The binder covers a largely helical surface on a transcriptional regulator from the Terrabacteria group, where hydrophobic side chains lie among glutamates, lysines and arginines beside a short loop. It is a 77-residue minibinder that meets this surface with three helices and their connecting loops.

Target sequence: MVSSVAKLTIEIPDELVGRLEPLQSRLPELLWRLLDNDPKQTTEQSKVNIGTVEIPEVYLEVLDFLIKRPTPEEIVGFKVSPHTQMRLQTLLEKNRSGSLTQIEIAELDVYEQLEHLMILLKARAREK

Starting binder sequence: MSRLERKLRRKARKIYRQLRKNGISEEVAEWYAELYYDYMKPYAEYAEKNGREDIPFLYALFISDEEKIEEIEKFKQ

In silico complex, binder last:
């Protein structure tokens, strides 16, 4: 039943061609993952502008903090809002159960990257 | 040393190495690695008693350094 293959030809914007070329050999796998996760998740992701990424709220909280030019004391005292803390709790619970969407996986990765940044930033602030 | 405690030690050493690679002094890098370990140890012990296989959360975004020190002192009493 699945020993045959089909050819699908679609028109895509030129700016996507460069992004897809390194993934071309993996496209069938990636498409299977998208279709297996949830039709609603796929539809919601296709409503997000292709080529743009929604910026997680935690990322904006950290940027807004840094734009205010915090002192070393303010840096070592930094913590995100309770709302953002609750969001991470939700993401961690979904990660444990295996129910994260692709967008949520990227969001959790932003949390981990900002955690590393904040550890480094606080350490540099303490040396001053 | 328990399984989760060994994981915690490895993460603390990673923090130390990353800070050192980024030009942080030995004293400050060790201080943050120890702060991480001391703060997270009670959470790792709770997780192990309840049969969990992971360490529960990121800490630098969610709590100030002063609050971490305060909580560590409470657990020593």
């Amino acid at each position: 039943m699945v020993s045959s293959v089909a050819k699908l030809t679609i028109e895509i914007p030129d700016e996507l061609v460069g992004r897809l070329e390194p993934l071309q050999s993996r496209l069938p796998e990636l498409l299977w993952r998208l279709l297996d996760n949830d039709p609603k998740q796929t539809t919601e992701q296709s409503k997000v502008n292709i080529g743009t990424v929604e910026i997680p709220e935690v990322y904006l909280e950290v940027l807004d903090f840094l734009i205010k030019r915090p002192t070393p004391e303010e840096i070592v005292g930094f913590k995100v809002s309770p709302h953002t803390q609750m969001r991470l709790q939700t993401l961690l619970e979904k990660n444990r159960s295996g129910s994260l969407t692709q967008i949520e996986i990227a969001e959790l990765d932003v949390y981990e990257q900002l955690e590393h940044l904040m550890i480094l930033l606080k350490a540099r602030a303490r040396e001053k | 040393m328990s399984r989760l405690e060994r994981k915690l030690r490895r993460k603390a050493r990673k923090i130390y190495r990353q800070l050192r690679k980024n030009g942080i002094s030995e004293e400050v890098a060790e201080w943050y690695a120890e702060l991480y370990y001391d703060y997270m140890k009670p959470y790792a012990e709770y997780a192990e008693k309840n049969g969990r296989e992971d360490i529960p959360f990121l800490y630098a975004l969610f709590i100030s350094d002063e609050e971490k020190i305060e909580e560590i002192e409470k657990f020593k009493q």

All structures and binding outcomes here are computational estimates, and none has been measured. Mutations are made in the binder, and each variant is compared with its parent sequence, the best design up to that point.

## Variant 1

Lysine in place of Ile24, with glutamine in place of Tyr32, is predicted to be highly detrimental to binding. In the parent, Ile24 rests against target Leu120, Ala123, Arg124 and Glu127, while Tyr32 hydrogen-bonds to target Arg126 and the Lys122 backbone. The variant cannot be placed reliably, perhaps because two polar replacements remove too much packing against this helix.

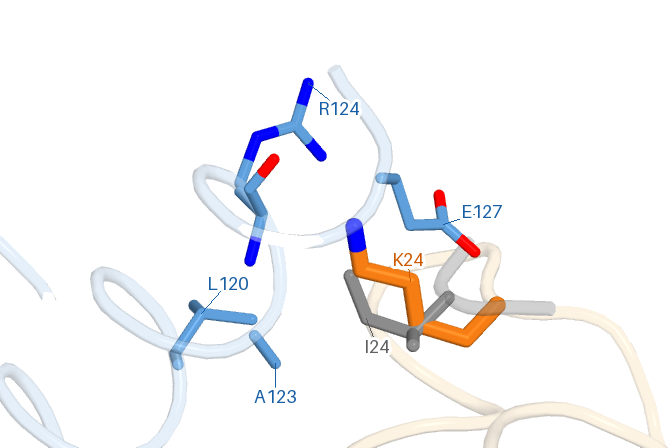
Lysine (new, orange) in place of Ile24 (old, gray), overlaid on the parent pose beside target Leu120, Ala123, Arg124 and Glu127 (blue). In every panel, a dashed line is a polar contact in that particular model; the text follows the consensus of the predictions, so the two can differ.

## Variant 2

With phenylalanine in place of Leu58 and proline in place of Ala60, the design is expected to bind worse. Leu58 contacts target Tyr111 and Glu115, whereas Phe58 only grazes target Leu92. Ala60 makes backbone hydrogen bonds to target Glu115 and Lys122; both disappear, and the binder shifts. Proline has no amide hydrogen to offer a glutamate, which may contribute.

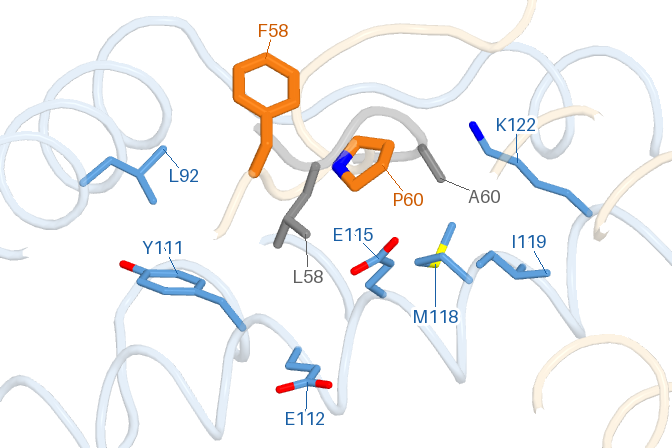
Phenylalanine in place of Leu58 and proline in place of Ala60, near target Leu92, Tyr111, Glu115 and Lys122.

## Variant 3

Introducing tyrosine in place of Val28 and lysine in place of Phe62 should make predicted binding much weaker. Val28 fits against target Ala123 and Glu127, and Phe62 against target Val80, Gln85, Leu88 and Tyr111. No dependable arrangement emerges for the variant. Crowding at the first site and a charge in the mostly nonpolar second site are both plausible causes.

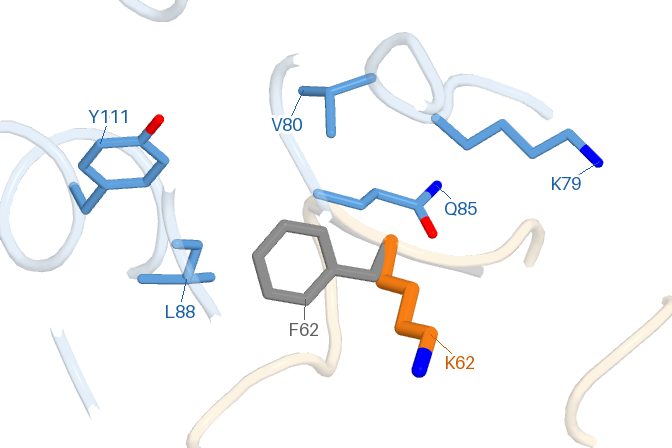
Lysine in place of Phe62, with target Val80, Gln85, Leu88 and Tyr111.

## Variant 4

Isoleucine in place of Leu19, with tyrosine in place of Ser25, is computed to be very harmful to binding. Leu19 nestles against target Ile119, Leu120 and Ala123, and Ser25 hydrogen-bonds to target Glu127 through both backbone and side chain. The variant's placement is uncertain, but altered branching or the loss of a short hydrogen-bond donor could spoil this fit.

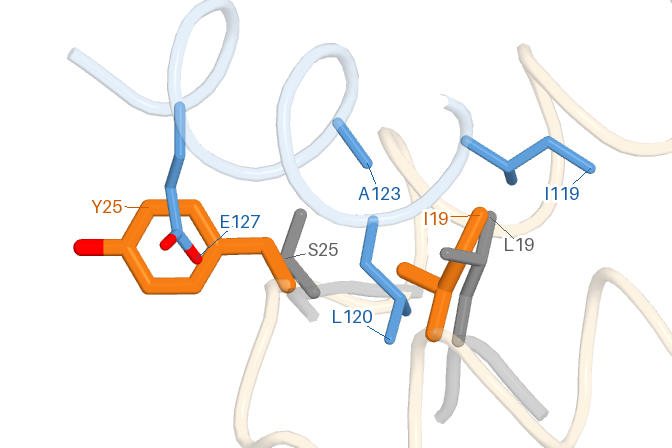
Isoleucine in place of Leu19 and tyrosine in place of Ser25, with target Ile119, Leu120, Ala123 and Glu127.

## Variant 5

With tyrosine in place of Ile24 and lysine in place of Ile63, the design is predicted to bind far worse. Ile24 lies against the target helix around Ala123, while the Ile63 backbone bonds to target Lys122. A ring may be too bulky at position 24, although without a trustworthy complex the cause stays open.

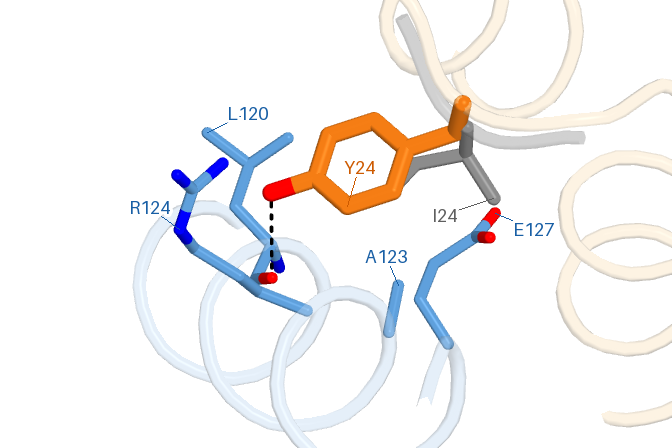
Tyrosine in place of Ile24, with target Leu120, Ala123, Arg124 and Glu127.

## Variant 6

Introducing tyrosine in place of Leu58 and valine in place of Ile63 should tighten predicted binding. Tyr58 keeps leucine's contact with target Glu115, exchanges target Tyr111 for Leu88, and hydrogen-bonds to target Glu112. Val63 only brushes target Phe78, Lys79 and Lys122, without the earlier backbone bond. Tyrosine's ring and hydroxyl seem suited to this partly nonpolar, partly acidic patch, though neither mutation is tested alone. Both enter the parent sequence.

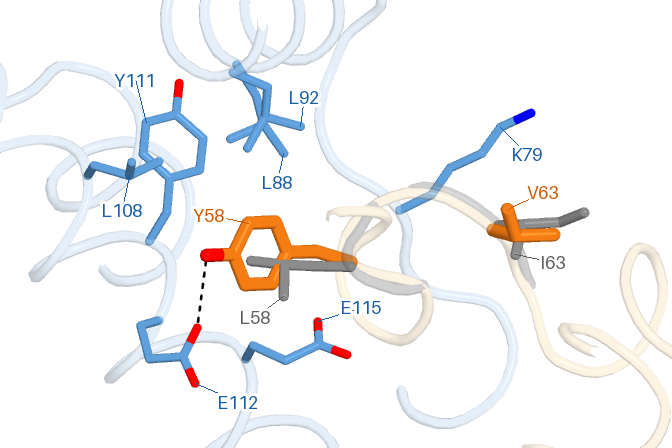
Tyrosine in place of Leu58 and valine in place of Ile63, with target Lys79, Leu88, Tyr111, Glu112 and Glu115.

## Variant 7

Phenylalanine in place of Trp31, with proline in place of Ala60, is expected to be detrimental to binding. Either ring at position 31 contacts target Arg126. Proline again removes the backbone bonds to target Glu115 and Lys122. Binder Leu61 and Tyr32 also lose their bonds to target Glu115 and Lys122, respectively, suggesting that the disturbance spreads.

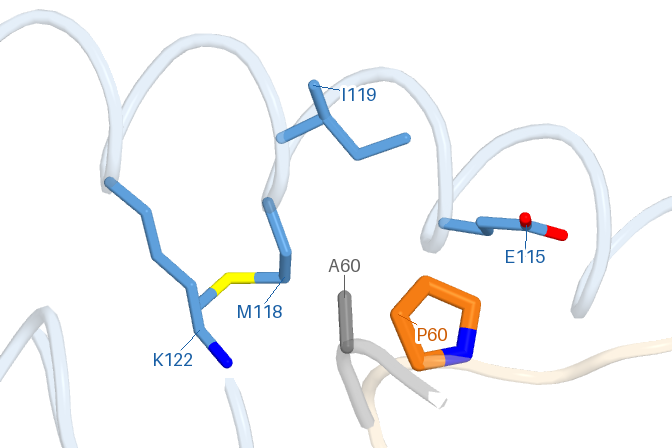
Proline in place of Ala60, with target Glu115, Met118, Ile119 and Lys122.

## Variant 8

With glutamate in place of Asp38 and proline in place of Ala60, the design is modelled to bind far worse. Neither acid at position 38 makes a lasting target contact, and Pro60 touches only target Glu115. The hydrogen bonds lost in variant 7 are missing again, as is the backbone bond between binder Asp65 and target Val76. A loosened loop is a likely explanation.

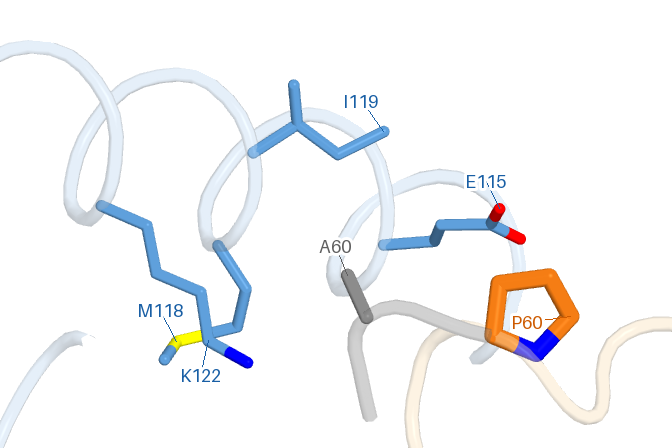
Proline in place of Ala60, beside target Glu115, Met118, Ile119 and Lys122.

## Variant 9

Introducing tyrosine in place of Leu61 and arginine in place of Val63 should weaken predicted binding. Leu61 sits among target Val80, Leu114, Glu115 and Met118, with backbone bonds to Val80 and Glu115; Tyr61 merely leans on Glu115. Binder Phe62 takes over the Val80 bond and the Arg63 backbone bonds to target Lys122, but binder Ala60 loses both its hydrogen bonds. The loop apparently rearranges because tyrosine fits the leucine site poorly.

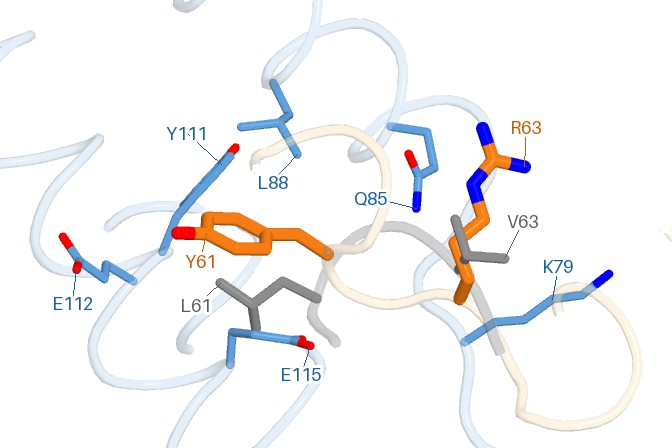
Tyrosine in place of Leu61 and arginine in place of Val63, with the parent overlaid on the new pose near target Lys79, Tyr111 and Glu115.

## Variant 10

Glutamate in place of Tyr46, with isoleucine in place of Asp65, is predicted to be strongly detrimental to binding. Position 46 has no consistent target contact in either form. Ile65 keeps the backbone bond to target Val76 but cannot reproduce aspartate's salt bridge to target Arg126, and binder Tyr32 loses its hold on that arginine too. The missing charge pair may explain the result, although position 46 could affect the fold.

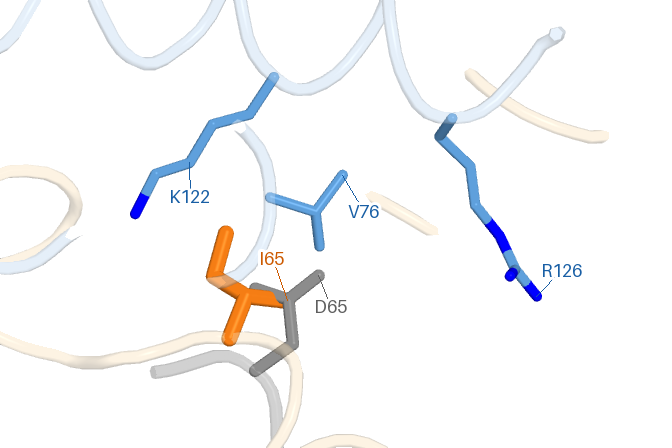
Isoleucine in place of Asp65, with target Val76, Lys122 and Arg126.

## Variant 11

With leucine in place of Gln18 and isoleucine in place of Phe62, the design is expected to bind better. Position 18 makes no persistent contact here. Ile62 still touches target Gln85 but gives up the backbone bond to it and the contact with target Leu88. Elsewhere, binder Tyr58 gains target Tyr111, while binder Ile24 leaves target Leu120. These contacts do not readily explain the improvement. Both mutations are carried forward.

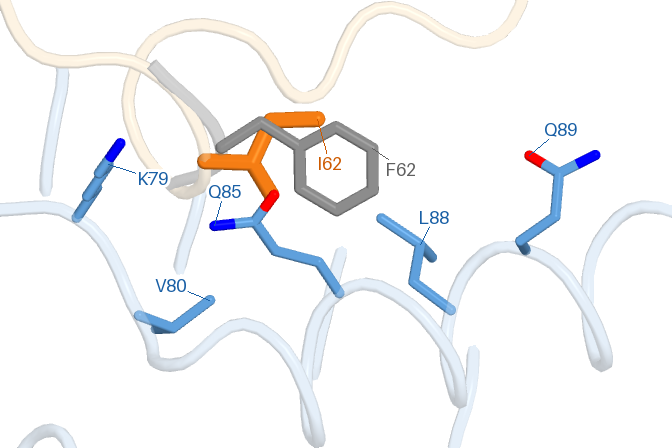
Isoleucine in place of Phe62, with target Val80, Gln85 and Leu88.

## Variant 12

Introducing phenylalanine in place of Trp31 and tryptophan in place of Phe57 should make modelled binding weaker. Phe31 preserves the contact with target Arg126. Phe57 only skims target Glu115, whereas Trp57 rests on target Glu112, and binder Tyr58 adds target Leu108. The contacts offer no clear reason for the decline.

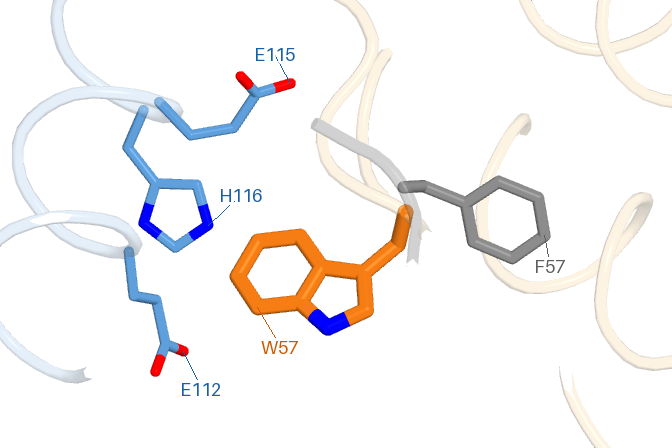
Tryptophan in place of Phe57, with the parent overlaid on the new pose near target Glu112, Glu115 and His116.

## Variant 13

Proline in place of Ala60, with alanine in place of Phe75, is computed to be highly detrimental to binding. Neither residue at position 75 steadily touches the target. Pro60 keeps the backbone bond to target Lys122 this time, yet binder positions 60 and 61 both lose theirs to target Glu115. All four proline variants lack the bond from position 60 to Glu115 and its packing against target Met118, suggesting a shared cause.

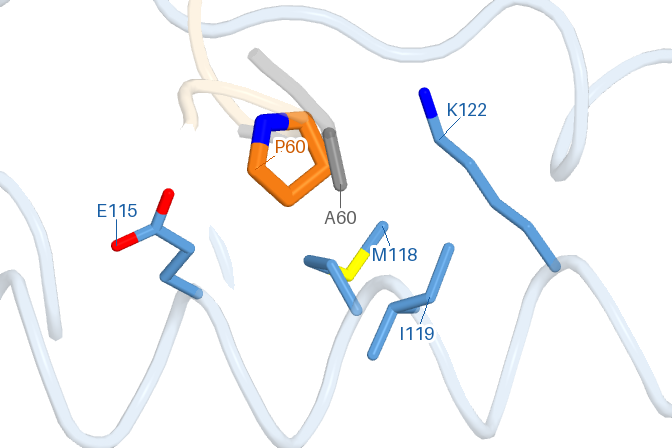
Proline in place of Ala60, near target Glu115, Met118, Ile119 and Lys122.

## Variant 14

With phenylalanine in place of Leu19 and threonine in place of Ile24, the design is predicted to bind much worse. The two parent side chains meet at target Ala123 and together cover the helix from Ile119 to Glu127. No reliable complex is found. Enlarging one while making the other smaller and more polar may break their joint fit.

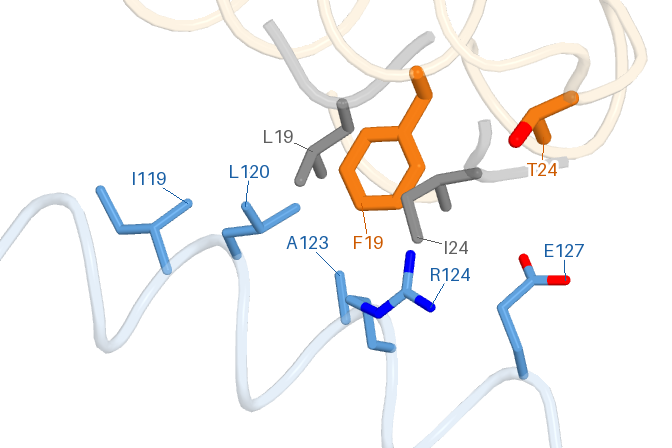
Phenylalanine in place of Leu19 and threonine in place of Ile24, overlaid on the parent pose near target Ile119, Leu120, Ala123 and Glu127.

## Variant 15

Introducing glutamate in place of Asp38 and valine in place of Tyr59 should make predicted binding much tighter. Position 38 still lacks a stable target contact, and Val59 keeps tyrosine's backbone bond to target Glu115. Binder Tyr36 now reaches target Ile119. A smaller residue at 59 may let the binder settle closer, but the contacts explain little of so large a gain, and neither mutation can be credited alone. Both join the parent sequence.

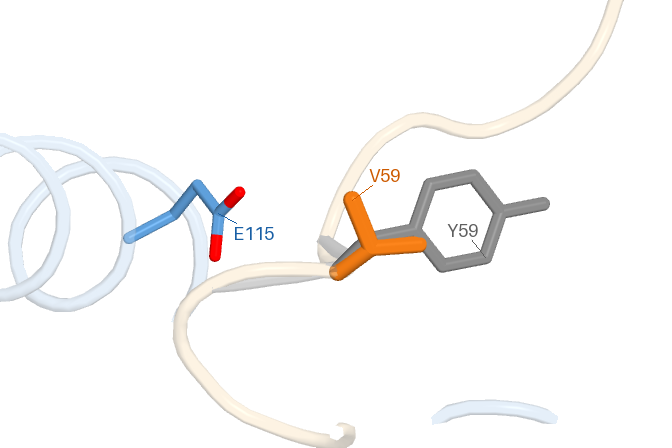
Valine in place of Tyr59, with target Glu115.

## Variant 16

Leucine in place of Tyr58, with phenylalanine in place of Ile62, is expected to be very detrimental to binding. Both restore starting residues. Leu58 loses target Leu92 and Glu112, while Phe62 extends beyond target Gln85 to Val80, Thr84, Leu88 and Tyr111. Despite some gains elsewhere, binder Leu18, Tyr36 and Pro56 part from target Leu120, Ile119 and Leu92, respectively. Broader packing at one site may thus come at the expense of the overall fit.

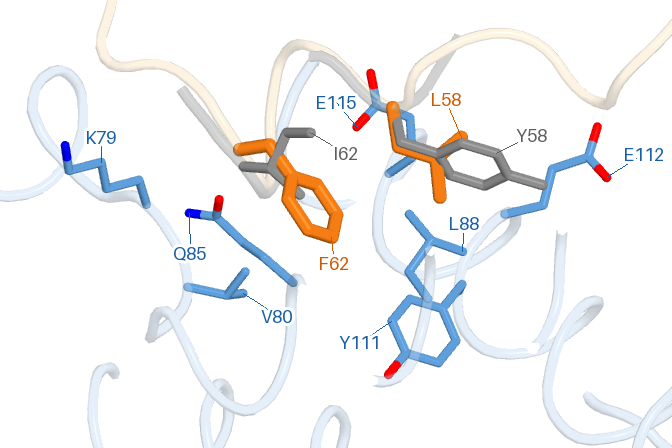
Leucine in place of Tyr58 and phenylalanine in place of Ile62, with target Val80, Gln85, Leu88, Tyr111 and Glu112.

## What the target favors

Variant 15 is the best design, predicted to bind far better than the start. It carries Leu18, Glu38, Tyr58, Val59, Ile62 and Val63.

Final binder sequence: MSRLERKLRRKARKIYRLLRKNGISEEVAEWYAELYYEYMKPYAEYAEKNGREDIPFYVALIVSDEEKIEEIEKFKQ

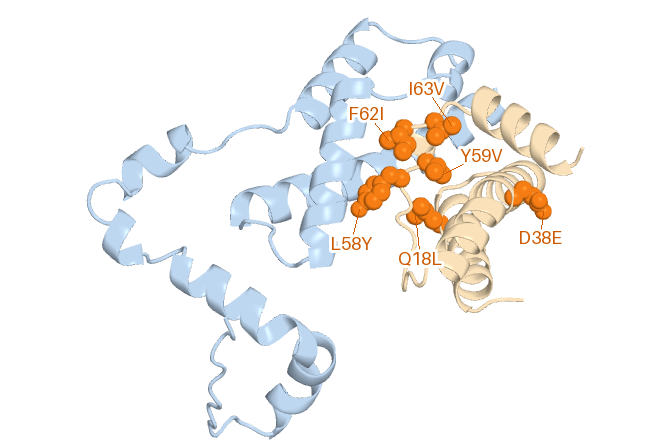
The final complex, with the target pale blue, the binder pale orange and side chains that differ from the start as orange spheres.

Because the mutations come in pairs, preferences at single positions are inferences. Around target Ala123, the predictions favor aliphatic side chains at binder Leu19, Ile24 and Val28. Polar partners flank them: binder Ser25 for target Glu127, and binder Tyr32 and an acidic Asp65 for target Arg126, with binder Trp31 alongside.

In the binder's long loop, they favor a backbone at positions 59 to 61 that can hydrogen-bond to target Glu115, with valine at 59, alanine at 60 and leucine at 61 filling the hydrophobic site. Tyrosine at 58 and isoleucine at 62 are preferred together. The predictions argue against proline at 60, aromatic rings at 19, 24, 25, 28 or 61, lysine at 24 or 62, and removal of the negative charge at 65.